# Tuning a minibinder against a DUF1877 domain-containing protein

The target was a DUF1877 domain-containing protein: MGNLYDYYAAADDAQALGIFEDGRVDDRFGTVGLKGVDPFALLGAIEAALTGVPEEQVEAAPRFCELLSDPHHEGHWLVSLTDTLRDALALAGSSRLEEAASAWTLTEDGAGHDAELIADFLERLADLARDAGQCGLYCGISL

The starting binder was: QREEEREELLEEMREEFEEMMEELFEEANRRGGNEEERERLEEAFRVLRRLFARAYRSLMRQQ

Folding the sequences together gives this model.
């Protein structure tokens, strides 16, 4: 089993934590899974590509991968995604997402990853963002 | 005093993360350590360091 990253929507942090602690997934929105690529390595570059904001500034945002769960919990954590990323994903077309995935695979963090697999993940995450509307996006991290 | 308590909490968090990293390393060694397991371990170490950095920044931003 590899490291697992599960993305889902929730109305707020309290609901997201409830889902995280309960282990249940809301079937109305579903989850989007990714194996072997963590949100820290990927999402800053994707948000930067979609918005034009420099990646360093994206990663400095308080809500970028903000740790919401107890940091002492073994092997399992919950982080937030930014609302900016949610909105940018919701507006992005497939061509834009494919370009962002390809560009990411040319970076140090993205080297060795399959751009088609990353683009497929981004399409699924964008669908989640569109379905979620004003709900926040979150990532459960399982090491 | 508040600064000292914050620094103590951060040090406790660092020790906890280091202990978790040591446990992950020992588990990988017990499994015989093929390339896939080594890649998973390296990813896990990177994630733990970044989680700690985010927790640290969040705590230091509180005023």

Every structure and binding effect described here was predicted by computer, and none was measured.

## Step 1: Binder positions 51 and 57

Our model estimated that mutating L to W at position 51 and R to S at position 57 greatly diminished binding. On the binder's second helix, L51 had rested against target F40 and W77, while R57 had hydrogen-bonded to the backbone of target E59 and A60. The variant could not be placed reliably on the target. The bulky W may have crowded its aromatic neighbours, but the two effects could not be separated. The starting design remained the running best.

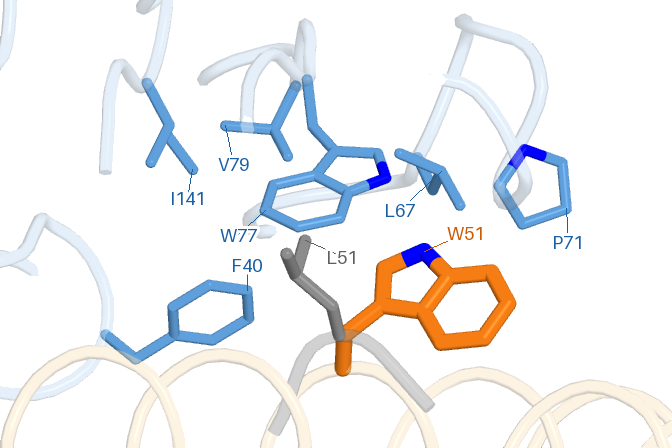
L to W at position 51 near target F40, L67, W77 and V79, with the old side chain gray, the new one orange and target residues blue. These views use one predicted model apiece and draw its polar contacts as dashes; the text follows the consensus of the predictions, so the two can differ.

## Step 2: Binder positions 12, 16 and 58

With E to S at position 12, E to T at position 16 and S to Q at position 58, the complex was predicted to be tighter than with the running best. On the first helix, S12 hydrogen-bonded to target H72, which E12 had only grazed, and T16 preserved the contact with H72. On the second, the longer Q58 lay against target E66 and L67 and hydrogen-bonded to the L67 backbone. These gains plausibly outweighed the lost contact between binder R61 and target P62. All three mutations were carried forward.

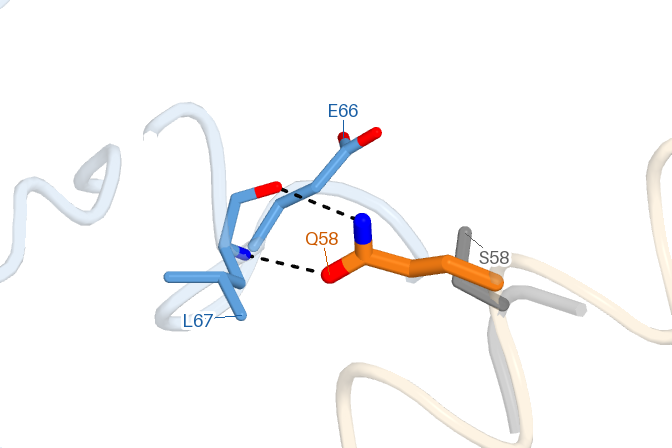
S to Q at position 58, beside target E66 and L67.

## Step 3: Binder positions 23 and 40

According to the prediction, the variant with E to A at position 23 and R to K at position 40 bound worse than the running best. A23 removed a negative charge near target E74, which might have been expected to help. K40, like R40, touched target G2 and made a backbone hydrogen bond with target N3. The contacts did not explain the decline, and both mutations were dropped.

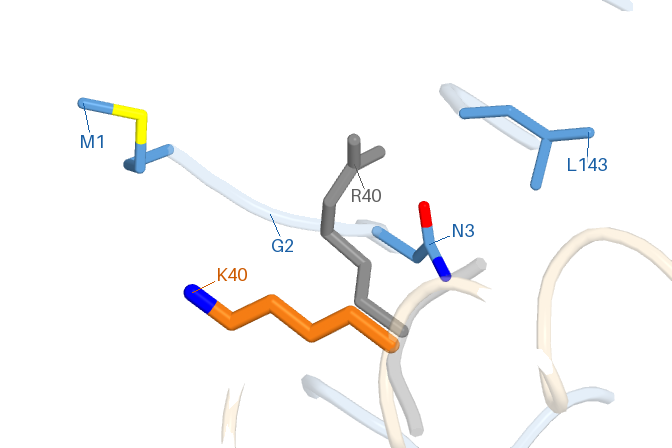
R to K at position 40, near target M1, G2, N3 and L143.

## Step 4: Binder positions 40 and 50

Set against the running best, the variant with R to Q at position 40 and R to V at position 50 was predicted to bind more weakly. Q40 still touched target G2 but lost the backbone hydrogen bond with N3, while V50 stayed against target F40. The missing bond may have mattered, as may removing two positive charges facing an acidic target. Neither mutation was kept.

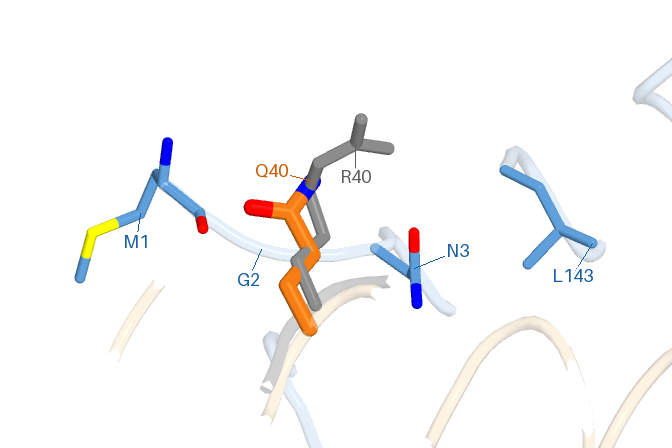
R to Q at position 40, with target M1, G2, N3 and L143.

## Step 5: Binder positions 47 and 57

After V to I at position 47 and R to L at position 57, the binder's modelled grip was looser than before. The larger I47 kept its contacts with target D38 and L143 and also reached Y5, and binder E43 gained a hydrogen bond to target N3. Position 57 had no lasting contact before or after. Added contacts thus gave no guide to the result, and the pair was discarded.

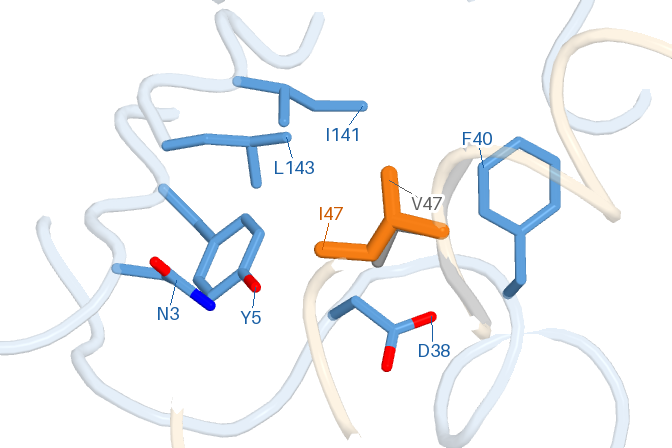
V to I at position 47, among target Y5, D38, I141 and L143.

## Step 6: Binder position 43

Carrying E to Q at position 43, the computed complex appeared about as stable as the running best. E43 had hydrogen-bonded to target Y5 but sat near the like-charged target D38. Neutral Q43 kept the Y5 bond and bonded to target N3 and the G36 backbone too. This suggested that a side chain able to hydrogen-bond here mattered more than its charge. E43 stayed.

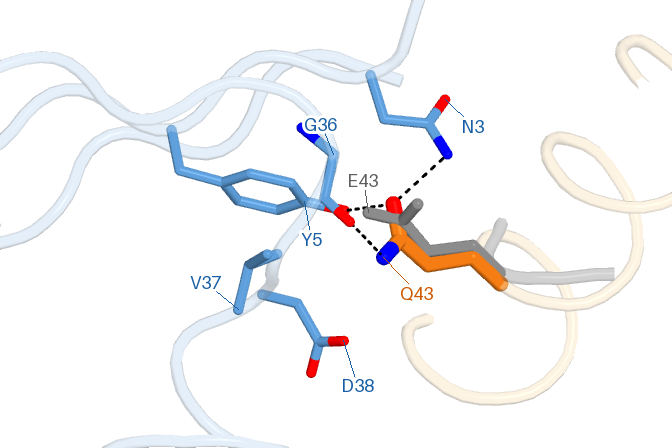
E to Q at position 43, beside target N3, Y5, G36 and D38.

## Step 7: Binder position 9

Our model estimated that L to E at position 9 boosted binding. L9, on the first helix, had only brushed target H72, and E9 likewise only brushed target P71 and H72, so the contacts revealed little. A charged side chain may have suited this edge of the interface, beside a polar ring, better than a greasy one. E9 joined the running best.

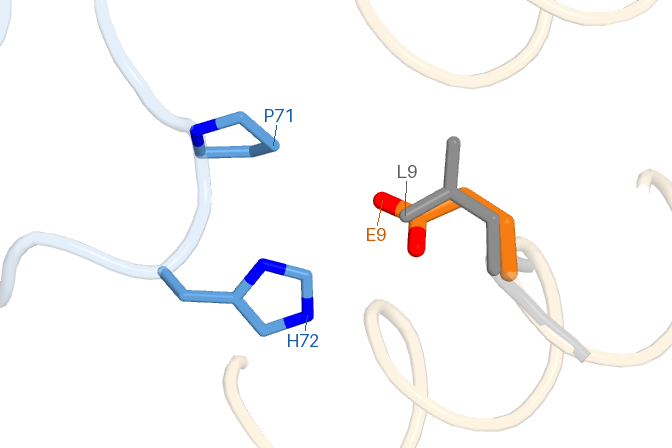
L to E at position 9, near target P71 and H72.

## Step 8: Binder positions 16 and 17

The complex bearing T to M at position 16 and F to V at position 17 was predicted to be far looser than with the running best. M16 touched target P71 as well as H72, and binder F52 also reached P71. However, the small V17 lost the contact that F17 had made with P71. Aromatic rings pack well against proline, making that loss a plausible cause, though M16 could have contributed. Both were dropped.

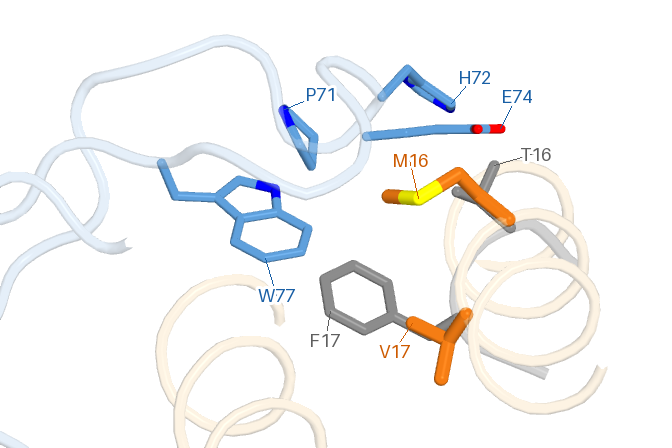
T to M at position 16 and F to V at position 17, with target P71, H72, E74 and W77.

## Step 9: Binder positions 9, 36 and 43

The variant with E to K at position 9 and E to A at positions 36 and 43 bound worse than the running best, according to the prediction. K9 and A36 gave up only faint contacts. A43 lost the hydrogen bonds to target N3 and Y5, and the salt bridge from binder R46 to target D38 disappeared. A new hydrogen bond from binder R40 to target N3 and a salt bridge from binder R50 to target D109 apparently did not compensate. The running best stood.

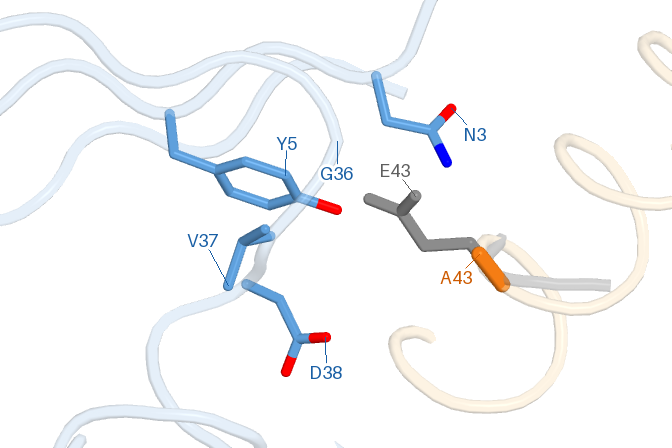
E to A at position 43, near target N3, Y5, G36 and D38.

## Step 10: Binder positions 12 and 43

Compared with the running best, the variant with S to A at position 12 and E to P at position 43 had much weaker predicted binding. Position 12 by now only skimmed target H72, with either side chain. P43 lost the hydrogen bonds to target N3 and Y5. Nearby, binder R40 let go of target G2 and N3, and binder A44 left target L143. Proline lacks the backbone NH that a helix needs, so local distortion could explain these wider losses. Neither mutation was kept.

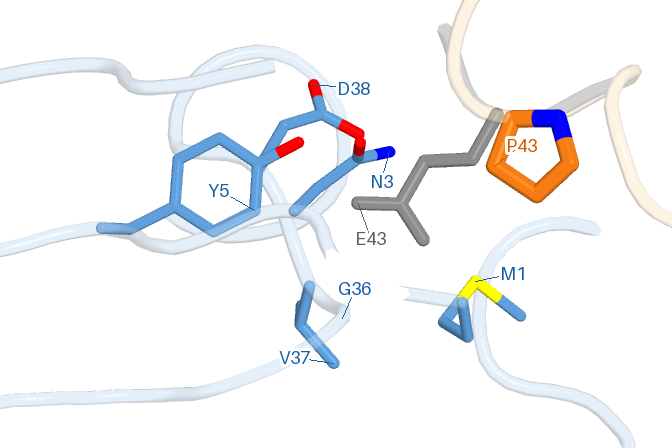
E to P at position 43, with target M1, N3, Y5 and D38.

## Step 11: Binder positions 9 and 13

With E to Q at position 9 and M to Q at position 13, the predicted grip on the target was looser than before. Q9 lost the light touch on target P71 and H72. M13 had lain against both, whereas Q13 met only P71, and binder A44 lost contact with target L143. Either the charge at 9 or the nonpolar surface at 13 may have been missed. E9 and M13 stayed.

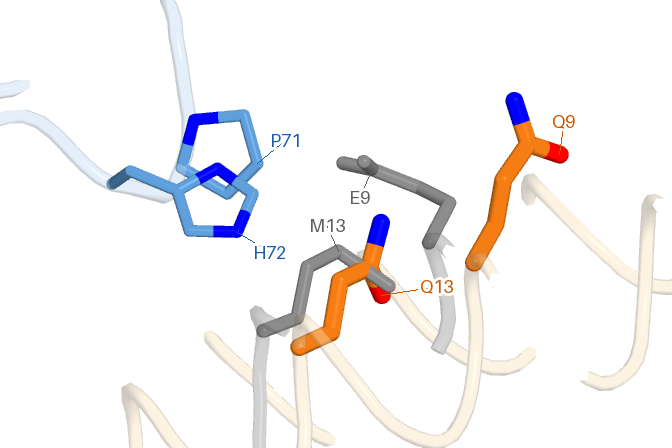
M to Q at position 13 and E to Q at position 9, beside target P71 and H72.

## Step 12: Binder positions 9, 40 and 50

Carrying E to L at position 9, R to E at position 40 and R to Y at position 50, the modelled complex appeared far less stable than the running best. Contacts hardly changed: E40 still met target G2 and N3, and Y50 lay against target F40. L9 reversed the favorable mutation of step 7, and making the second helix more negative probably suited the acidic target poorly. All three were discarded.

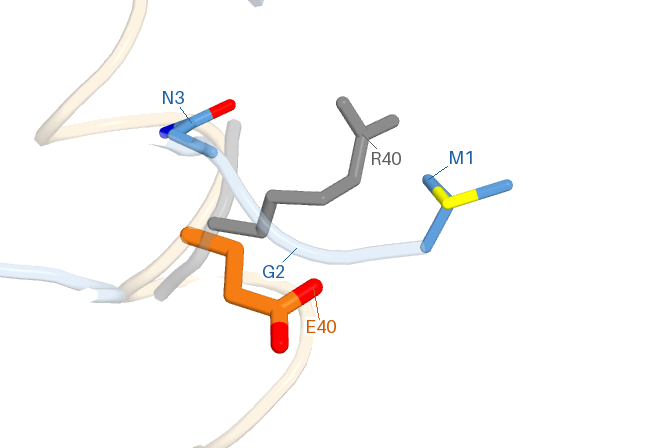
R to E at position 40, near target M1, G2 and N3.

## Step 13: Binder position 51

Our model estimated that L to I at position 51 left binding about unchanged. I51, which branches closer to the backbone, kept target F40 and W77 and added L67. Binder F52 and A55 gained contact with target P71, but binder L48 left target L143 and binder R54 left target F40. The gains and losses seemed to cancel, and the running best was unchanged.

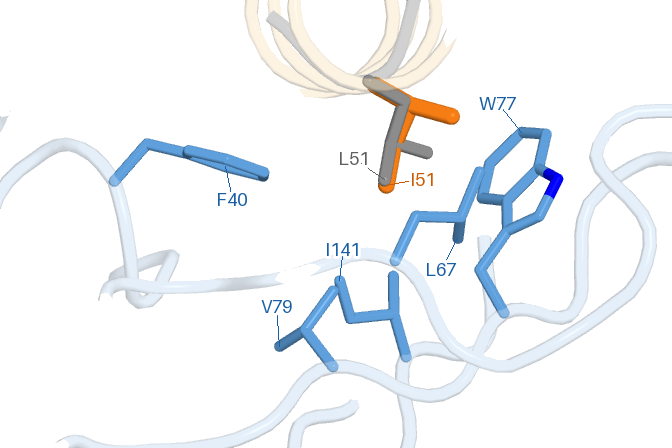
L to I at position 51, among target F40, L67, W77, V79 and I141.

## Step 14: Binder positions 20, 36 and 40

The complex bearing M to E at position 20, E to D at position 36 and R to M at position 40 was expected to be looser than with the running best. M20 had rested on target E74 and W77. E20 did too, and hydrogen-bonded to the target G75 backbone, but it brought a negative charge beside E74. D36 lost a faint contact with target M1, while M40 kept the contacts of R40 without its charge. Unfavorable electrostatics was a reasonable explanation, and none was carried forward.

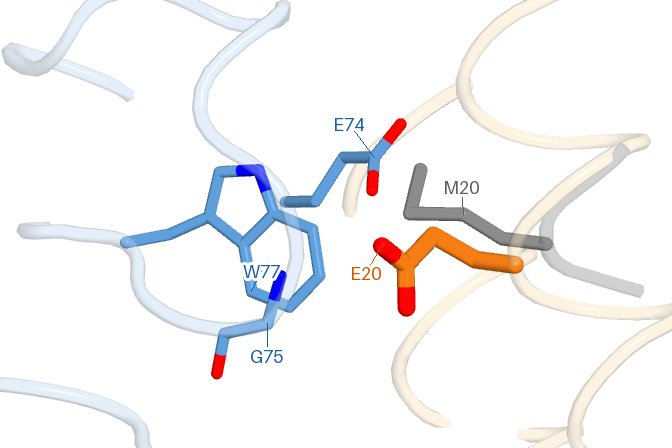
M to E at position 20, beside target E74, G75 and W77.

## Step 15: Binder positions 48 and 51

According to the prediction, the variant with L to V at position 48 and L to I at position 51 bound better than the running best. V48 kept target W77 but released L143, and I51 again added target L67. Binder T16, E43 and V47 gained contacts with target E74, D38 and W77, respectively, while binder R54 lost target F40 and its bond to the A61 backbone. Since I51 alone had made little difference, the gain seemed to require V48, perhaps because its smaller size let the helix settle. Both mutations were kept.

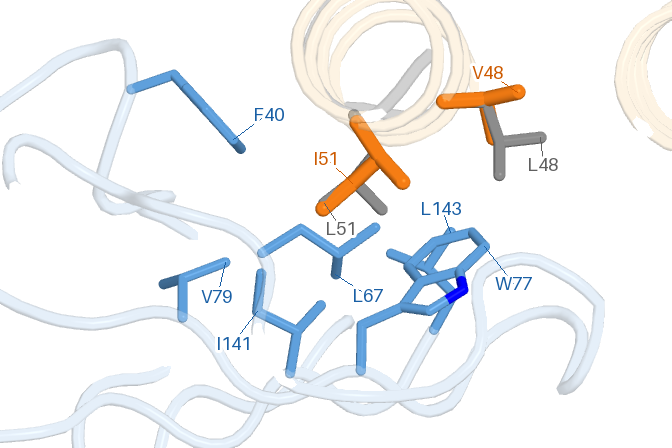
L to I at position 51 and L to V at position 48, with target F40, L67, W77 and L143.

## Step 16: Binder positions 48, 50 and 58

Against the running best, the variant with V to H at position 48, R to I at position 50 and Q to K at position 58 was computed to bind far more weakly. H48 set a larger, polar ring against target W77, and I50 kept target F40 but removed a positive charge. K58 retained the bond to the target L67 backbone but no longer nestled against E66 and L67. Binder T16 and E43 also lost their newly gained contacts. Any of the mutations could have contributed, and all were dropped.

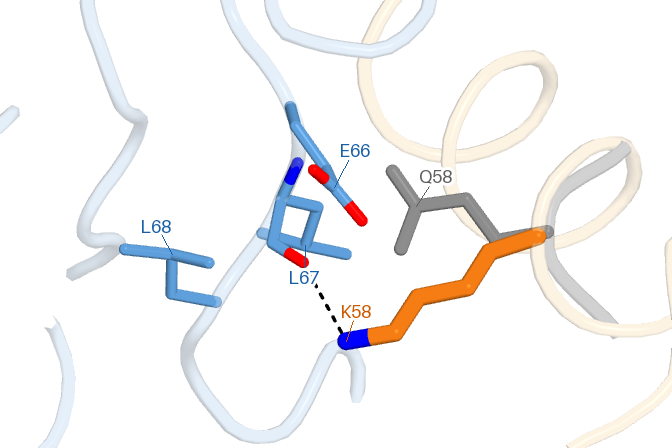
Q to K at position 58, near target E66, L67 and L68.

## Step 17: Binder positions 52 and 54

After F to L at position 52 and R to Q at position 54, the modelled grip was looser than before. L52 lost contact with target P71, as did binder A55. R54 had hydrogen-bonded to the backbone of target P62 and F64, whereas the shorter Q54 merely lay against target C65 and E66. Losing either the aromatic ring or the long hydrogen-bond donor could explain the decline. Neither mutation was kept.

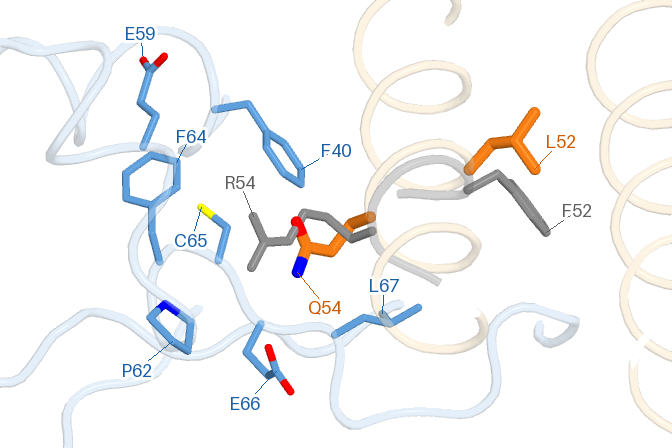
R to Q at position 54 and F to L at position 52, with target P62, F64, C65 and E66.

## The final design and what the target favors

The overall best design came from step 15: QREEEREEELESMRETFEEMMEELFEEANRRGGNEEERERLEEAFRVVRRIFARAYRQLMRQQ

It carried the new residues E9, S12, T16, V48, I51 and Q58. It was predicted to bind far better than the start, with a confidently modelled interface.

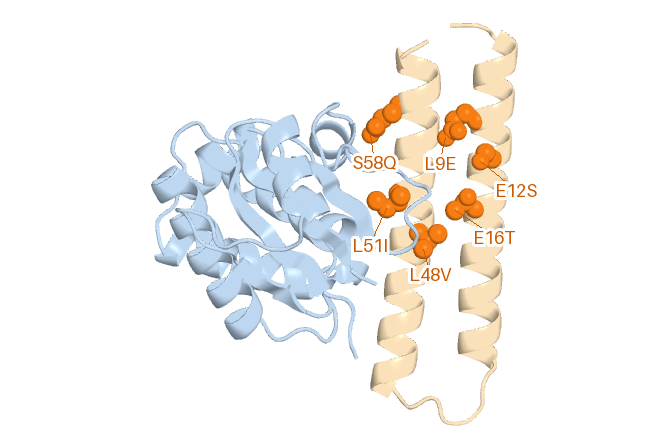
The final complex, with the target pale blue, the binder pale orange and side chains that differ from the start as orange spheres.

The predictions favored a compact hydrophobic centre, with binder V47, V48 and I51 together covering target F40, L67, W77, I141 and L143, and binder M20 alongside target W77. At the target's P71 and H72 loop, they favored binder M13 and the aromatic F17 and F52 near P71, with polar E9, S12 and T16 near H72.

Around that centre, they favored hydrogen-bonding side chains: E or Q at binder position 43 for target N3 and Y5, R54 for the backbone of target P62 and F64, and Q58 for that of target L67. Binder R46 supplied a salt bridge to target D38, and every variant replacing binder R40 or R50 fared worse, though always alongside other mutations.

The choices to avoid were likewise inferred from combined mutations. In the binder, the predictions disfavored bulky rings at 48 or 51, A or P at 43, acidic residues at 20 or 40, and loss of the aromatic rings at 17 or 52.